Scientist: The target is an HNH nuclease domain-containing protein from Alphaproteobacteria, possibly just one domain of it, and the binder is a nanobody.

Target: MGDTEAERAQKVRIGQDRFRVAVMDYWNRTCPFTGVVEPQLLRASHIIPWADCESDQERLNVHNGLLLSSLWDAAFDSGLVTFDDLGNAIASPSLGKSARLALALEKAPPLQLVDEQRSRLAWHRSEIWVAD

Starting nanobody: QVQLQESGGGLVEAGGSLRLSCLGSGLISDFIYLGWFRQAPGKEREFVASISSSGSKINYADSVKGRFTISRDNAKNTVYLQMSSLKPEDTAVYYCAGTLRRGDTVWGQGTQVTVSS

Predicted structure:
């Protein structure tokens, strides 16, 4: 007795909406790098991507999320930028000068992390980040 | 394999000063970032300060800005945390940490700082 395709799609949309609300609240509705607060410019970025999570609990876990402006979200999701345990942004060697300037990467402050976020970022560094 | 070892912790009266040192077993210039963290009993490990390999990018937690100074001396292979105007809430185990080029983090074993009121 499984859900229909329409019912499963709706559960995914509801889950992603709940994740966004939680991540917005956790990060005080502000991108930590740009100071952007406009919701239209903010993305609730999964550290371990939705498709790679092993459970719905992990998919909805607020410690699996960062609140990032659109450009930072795209850089993180694509593996052009990741973060170390100290919270510092680490650029892929393939990230060009124009993108580094657009991100203001040199001036990016460190994220304030807890250990649950550090473990997930270690996964992101290993599985997503473009190291060469 | 590079290791980090903290020293300089101890007991100090409120308002006092203390300098922590973090010595690397290999070159600290191999780290792209070095930093200090602290953990009080029952609390999460929290960021205190970080410094980039060049020394040009320095960041502090809001709770320590103006009181703590991070610095590095590559010739002595050491990172320092100069702490002043210490408060009882600064009491914690202080950890040195560094990020290698591939993103791996090396943590020290920690040094206890106790600020008495």
């Amino acid at each position: 007795m499984g859900d229909t395709e329409a019912e499963r799609a709706q559960k995914v949309r509801i889950g992603q909406d709940r994740f966004r609300v939680a991540v917005m609240d956790y990060w005080n509705r502000t991108c930590p790098f740009t100071g952007v607060v406009e919701p239209q410019l903010l993305r609730a970025s999964h550290i371990i991507p939705w498709a790679d999570c092993e459970s719905d609990q992990e998919r909805l876990n607020v410690h699996n999320g960062l609140l990032l402006s659109s450009l930072w979200d795209a850089a993180f999701d694509s593996g052009l930028v990741t973060f170390d345990d100290l919270g510092n942004a680490i650029a892929s060697p393939s990230l060009g000068k124009s993108a580094r300037l657009a991100l203001a990467l040199e001036k990016a402050p460190p994220l304030q992390l807890v250990d649950e976020q550090r473990s997930r970022l270690a996964w992101h560094r290993s599985e997503i980040w473009v190291a060469d | 394999q590079v290791q980090l070892q903290e020293s300089g912790g101890g007991l100090v009266e409120a308002g006092g000063s203390l300098r922590l040192s973090c010595l690397g077993s290999g070159l600290i210039s191999d780290f792209i970032y070095l930093g200090w963290f602290r953990q009080a009993p029952g609390k999460e490990r929290e960021f205190v300060a970080s410094i980039s390999s060049s020394g040009s990018k320095i960041n502090y937690a809001d709770s320590v800005k103006g009181r703590f100074t991070i610095s590095r001396d590559n010739a002595k292979n050491t990172v320092y945390l100069q702490m002043s105007s210490l408060k009882p809430e600064d009491t914690a185990v202080y950890y040195c940490a560094g990020t290698l080029r591939r993103g791996d983090t090396v943590w020290g074993q920690g040094t206890q700082v106790t600020v008495s009121s």

How does it sit?

Colleague: The structures and effects on binding are all computed, not measured. Numbering runs sequentially along each chain, with no antibody scheme. The nanobody's CDR1 and CDR3 loops meet the target's Asp84-to-Ile90 stretch, with CDR3 also reaching Arg125. CDR2 and the framework lie along the target's Glu106-to-Val114 stretch, and framework Phe37 rests on target Leu86.

Scientist: If the nanobody acquires Ser50Thr, which way does binding move?

Colleague: Upward, the prediction says. In CDR2, Ser50 only grazes the target's Asn88 and Pro110, whereas threonine hydrogen-bonds to Asn88. Its extra methyl may steady the hydroxyl. This becomes the parent, the best design so far, on which the next mutation is made.

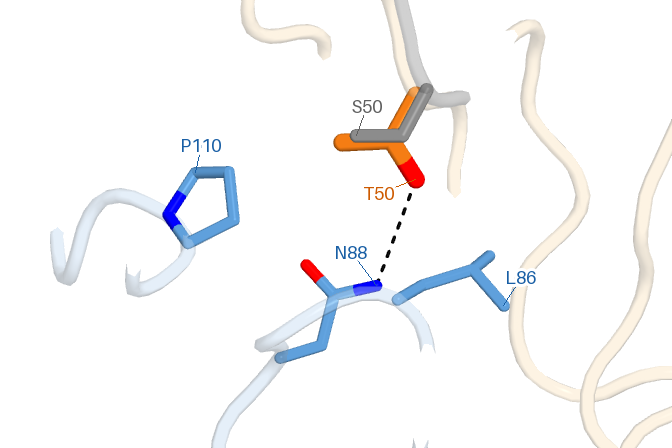
Ser50Thr, with the old side chain gray, the new one orange, and the target's Leu86, Asn88 and Pro110 blue. The close-ups each come from a single predicted structure, whose polar contacts are dashed; only those that persist from model to model count as bonds in the text.

Scientist: Does Ile32Asp make it bind better?

Colleague: No, predicted binding is worse. Ile32 in CDR1 packs against target Ile90, while aspartate finds no steady partner, probably being too polar for that surface. The nanobody's Gly103 also loses its backbone hydrogen bond to target Arg125. Isoleucine stays.

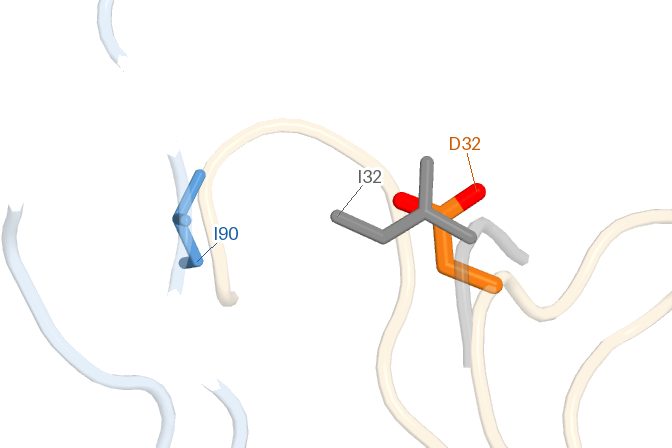
Ile32Asp beside target Ile90.

Scientist: Tell me whether Thr105Pro affects binding.

Colleague: It seems to: modelled binding weakens sharply. Thr105 in CDR3 packs against and hydrogen-bonds to target Asp85; with proline, no reliable pose emerges. Proline cannot donate a hydrogen bond and restricts the backbone, and either could matter. Threonine stays.

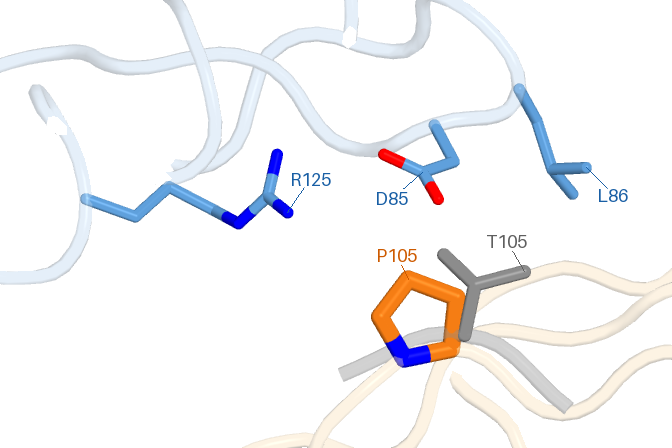
Thr105Pro near target Asp85, Leu86 and Arg125.

Scientist: I'm worried Tyr33Ser might wreck binding. Should I be?

Colleague: Yes, it is predicted to worsen greatly. The CDR1 tyrosine lies against target Asn88. Serine hydrogen-bonds to that residue instead, which apparently cannot replace the ring's broad packing. The parent is unchanged.

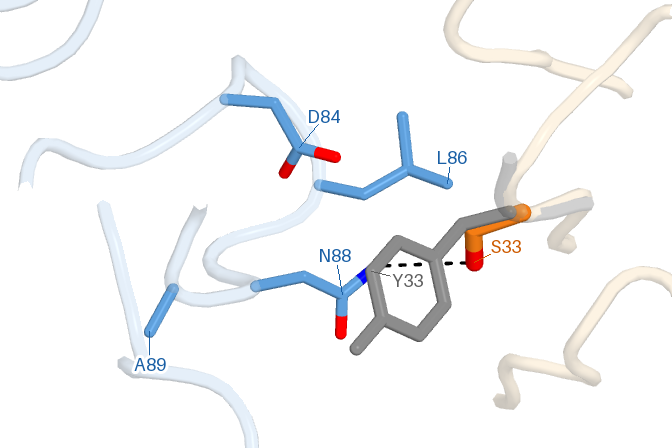
Tyr33Ser with target Asp84, Leu86, Asn88 and Ala89.

Scientist: Is Gly35Asp deleterious?

Colleague: Yes, severely, as modelled. Gly35 in CDR1 just brushes target Leu86, and the aspartate variant has no dependable pose. There may be no room for a side chain there, so glycine remains.

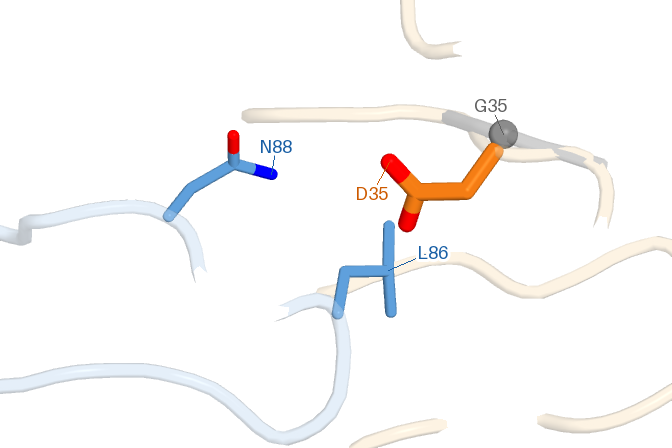
Gly35Asp laid onto the earlier design's pose, near target Leu86 and Asn88.

Scientist: Suppose the parent gains Ser53Asp. Where does binding go?

Colleague: Up, by the prediction. Neither serine nor aspartate at this CDR2 position touches the target steadily, so the contacts don't explain it. Asp53 joins Thr50 in the parent.

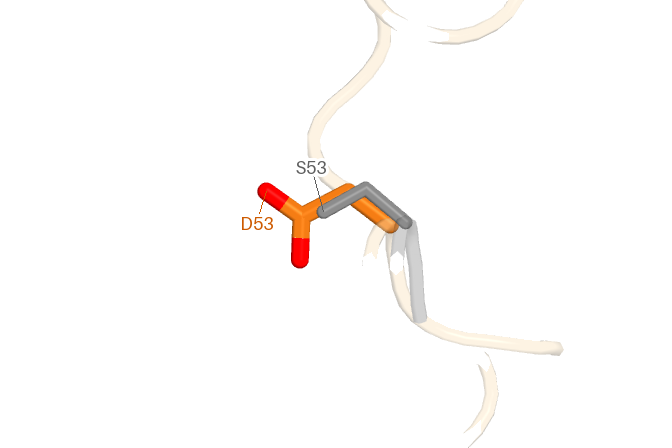
Ser53Asp, with no target residue close enough to draw.

Scientist: Quick question: does Gly103Leu improve binding?

Colleague: Yes, predicted binding goes up. Gly103 in CDR3 offers a backbone hydrogen bond to target Arg125. Leucine instead packs against the target's Ile90, Arg125 and Trp129, plausibly covering greasy surface that glycine leaves bare. In CDR1, Tyr33 takes over the Ile90 contact from Ile32. Leu103 is carried forward.

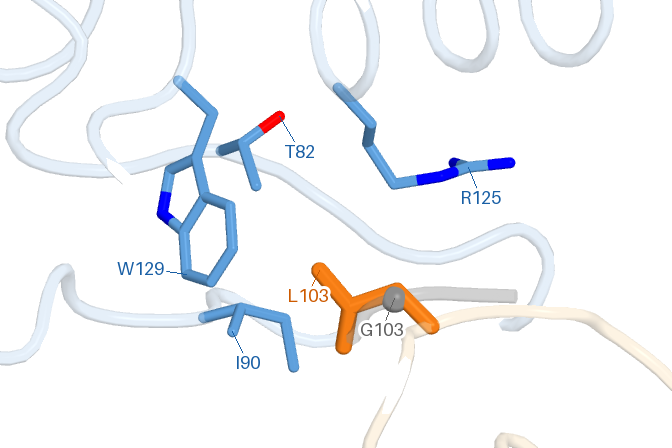
Gly103Leu among target Thr82, Ile90, Arg125 and Trp129.

Scientist: Does Leu103Phe have any effect?

Colleague: It appears to: computed binding weakens. Phenylalanine touches the same target residues, and the nanobody even adds a Phe47 backbone hydrogen bond to target Gln112 and Asn59 packing on target Pro109. The contacts don't explain the drop, though a flat ring may fit less well. Leucine stays.

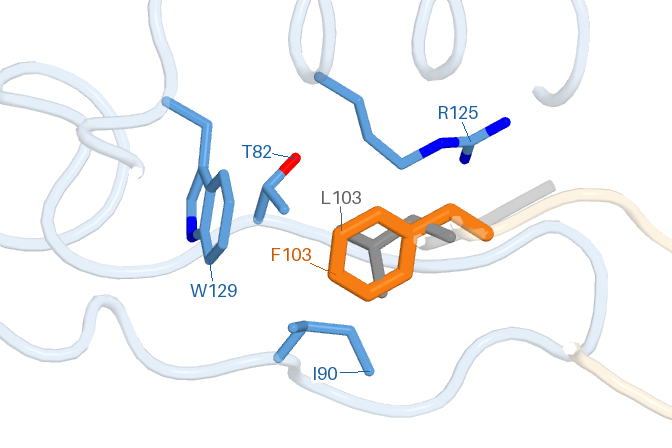
Leu103Phe among target Thr82, Ile90, Arg125 and Trp129.

Scientist: Should I worry about Thr50His?

Colleague: Yes, predicted binding falls steeply. In the current parent, Thr50 packs on target Leu86; histidine instead hydrogen-bonds to Asn88 and touches Pro110. The nanobody's Thr105 and Trp107 gain contact with Leu86, but Phe47 loses its packing on target Gln112, Asn59 leaves Pro110, and Thr105 loses its hydrogen bond to Asp85. The bulkier ring seems to shift the interface, so threonine remains.

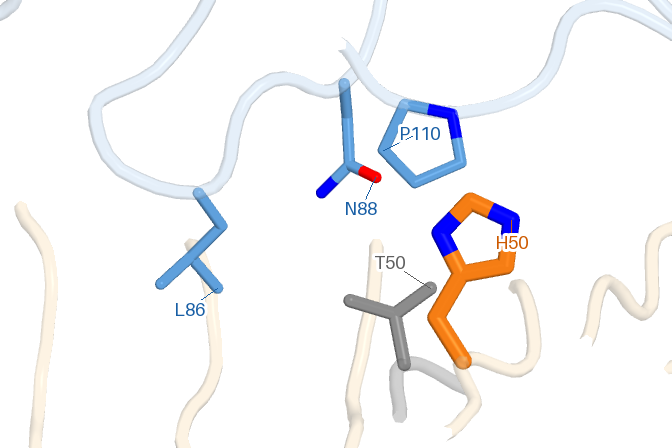
Thr50His with target Leu86, Asn88 and Pro110.

Scientist: Is Asn59Ile harmful to binding?

Colleague: Yes, very, in the prediction. Asn59 in CDR2 rests on target Pro110, while isoleucine contacts Lys107 and Pro109. The nanobody's Arg45 gains a backbone hydrogen bond to target Gln112, and Thr105 and Trp107 reach Leu86. But Phe47 and Thr50 lose their packing on Gln112 and Leu86, and the hydrogen bond to Asp85 goes. That suggests a poorer seating overall. Asparagine stays.

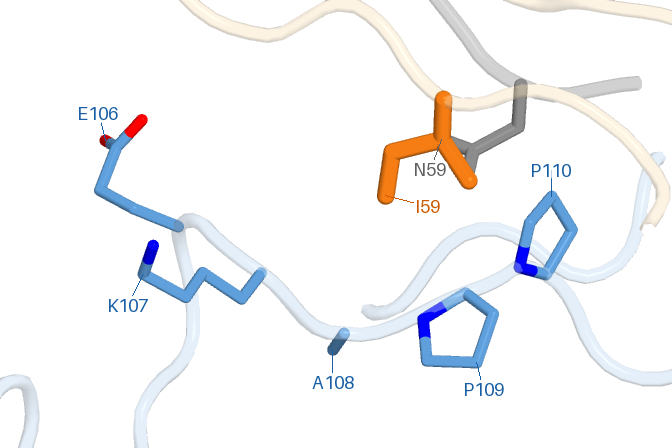
Asn59Ile along target Glu106 through Pro110.

Scientist: With Gly35Gln in this round, which direction does binding take?

Colleague: Far downward, most likely. Unlike glycine, glutamine packs firmly on target Leu86 and hydrogen-bonds to Asn88. The nanobody's Thr105 and Trp107 also meet Leu86, but Thr50 trades it for Pro110, and framework Glu44 and Phe47 lose the target's Val114 and Gln112. Together with the aspartate result, this points to crowding. Glycine stays.

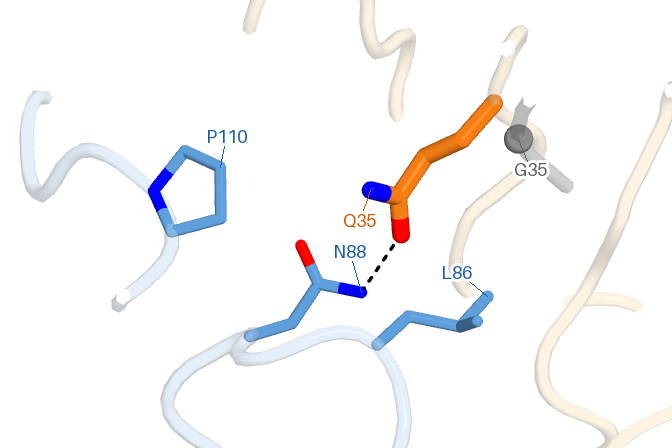
Gln35 from Gly35Gln, with target Leu86, Asn88 and Pro110.

Scientist: Does Gly98Asp help?

Colleague: No, it is predicted to bind much worse. Gly98 in CDR3 lightly touches target Leu86, and with aspartate the complex has no convincing pose. Added bulk or charge could be responsible. The parent stands.

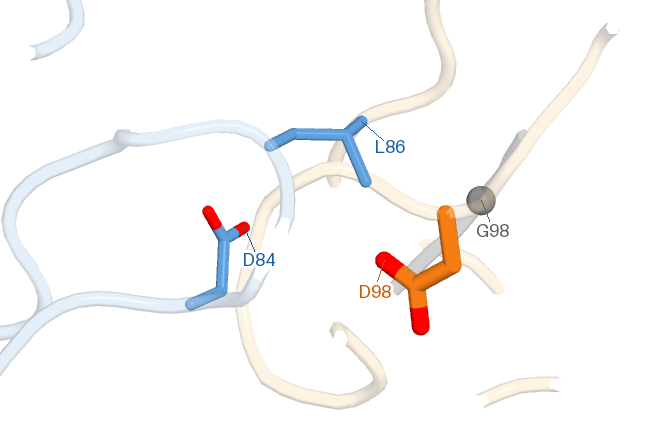
Gly98Asp laid onto the earlier design's pose, near target Asp84 and Leu86.

Scientist: Tell me whether Gly98Pro changes binding.

Colleague: It seems to: modelled binding weakens drastically. Again, glycine's light touch on target Leu86 gives way to an uncertain pose. Since proline is uncharged, the position probably needs glycine's small size or backbone freedom. Gly98 stays.

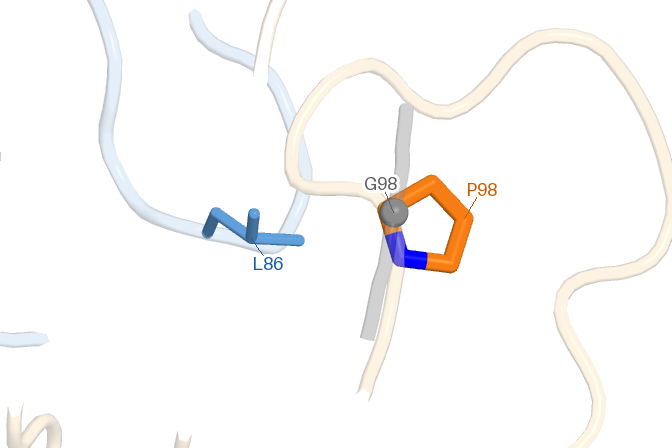
Gly98Pro laid onto the earlier design's pose, near target Leu86.

Scientist: Could Tyr33Asp damage binding?

Colleague: Yes, it is expected to worsen. Tyr33 now packs on the target's Asn88 and Ile90. Aspartate touches and hydrogen-bonds to Asn88, but misses Ile90 and brings its negative charge near target Asp84. The nanobody's Phe47 gains a backbone hydrogen bond to target Gln112, while Thr50 leaves Leu86. Neutral serine also does badly here, so losing the ring is the likelier shared cause. Tyrosine stays.

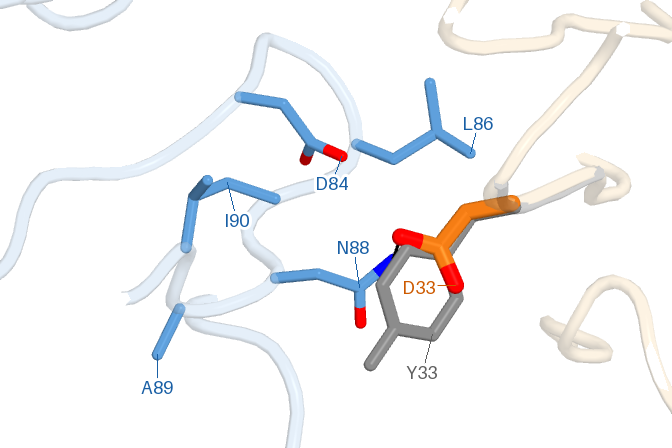
Tyr33Asp with target Asp84, Leu86, Asn88, Ala89 and Ile90.

Scientist: Is Thr99Tyr deleterious?

Colleague: Yes, strongly, as computed. Thr99 in CDR3 nestles against target Asp84 and hydrogen-bonds to it, whereas tyrosine yields no trustworthy pose. It also has a hydroxyl, but presumably holds it too far out on too large a side chain. Threonine remains.

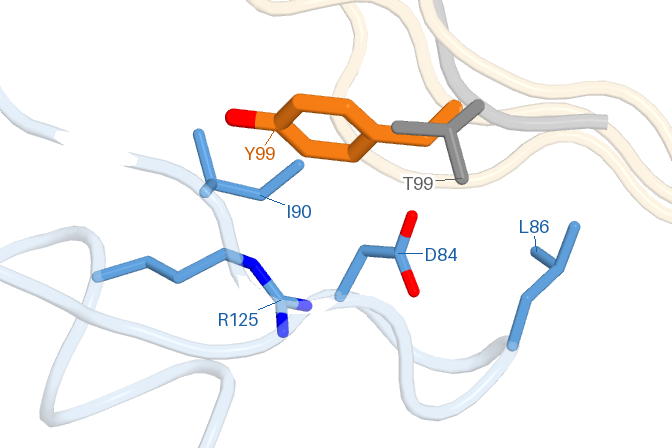
Thr99Tyr near target Asp84, Leu86, Ile90 and Arg125.

Scientist: Which design comes out best?

Colleague: The one with Ser50Thr+Ser53Asp+Gly103Leu. It is predicted to bind far better than the start, with a confidently modelled interface.

Final nanobody: QVQLQESGGGLVEAGGSLRLSCLGSGLISDFIYLGWFRQAPGKEREFVATISDSGSKINYADSVKGRFTISRDNAKNTVYLQMSSLKPEDTAVYYCAGTLRRLDTVWGQGTQVTVSS

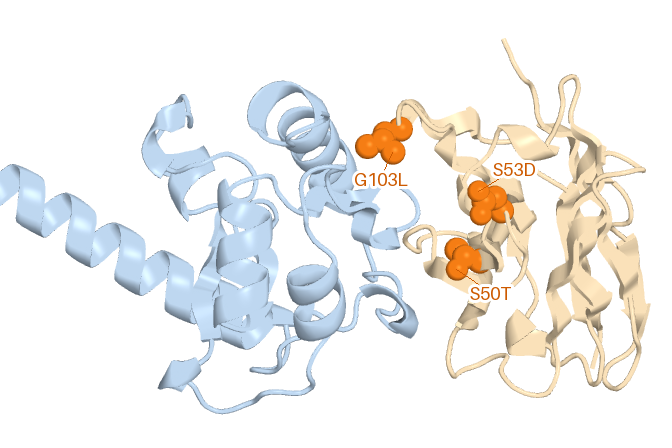
The final complex, with the target pale blue, the nanobody pale orange, and side chains that differ from the start as orange spheres.

Scientist: So what does this target want from a binder?

Colleague: The predictions favor a close fit around target Leu86, supplied by the nanobody's Phe37, Thr50 and Ala97, with glycines at 35 and 98 leaving room. They favor small hydroxyl side chains, Thr99 and Thr105, against the target's Asp84 and Asp85. Tyr33's ring covers target Asn88 and Ile90, and leucine at 103 suits the Ile90, Arg125 and Trp129 patch better than glycine or phenylalanine.

Along the target's other stretch, the nanobody's Asn59 and Phe47 rest on Pro110. Lys57 hydrogen-bonds to the backbone of target Leu105 and Ala108, and Glu44 touches Val114 despite nearby Asp115, though positions 44, 47 and 57 are untested. Asp53 is favored without an evident contact.

The predictions argue against bulk at nanobody positions 35, 50, 98 and 99, proline at 98 or 105, isoleucine at 59, and small polar replacements for Ile32 or Tyr33. A new hydrogen bond to target Asn88 does not appear to pay for lost packing.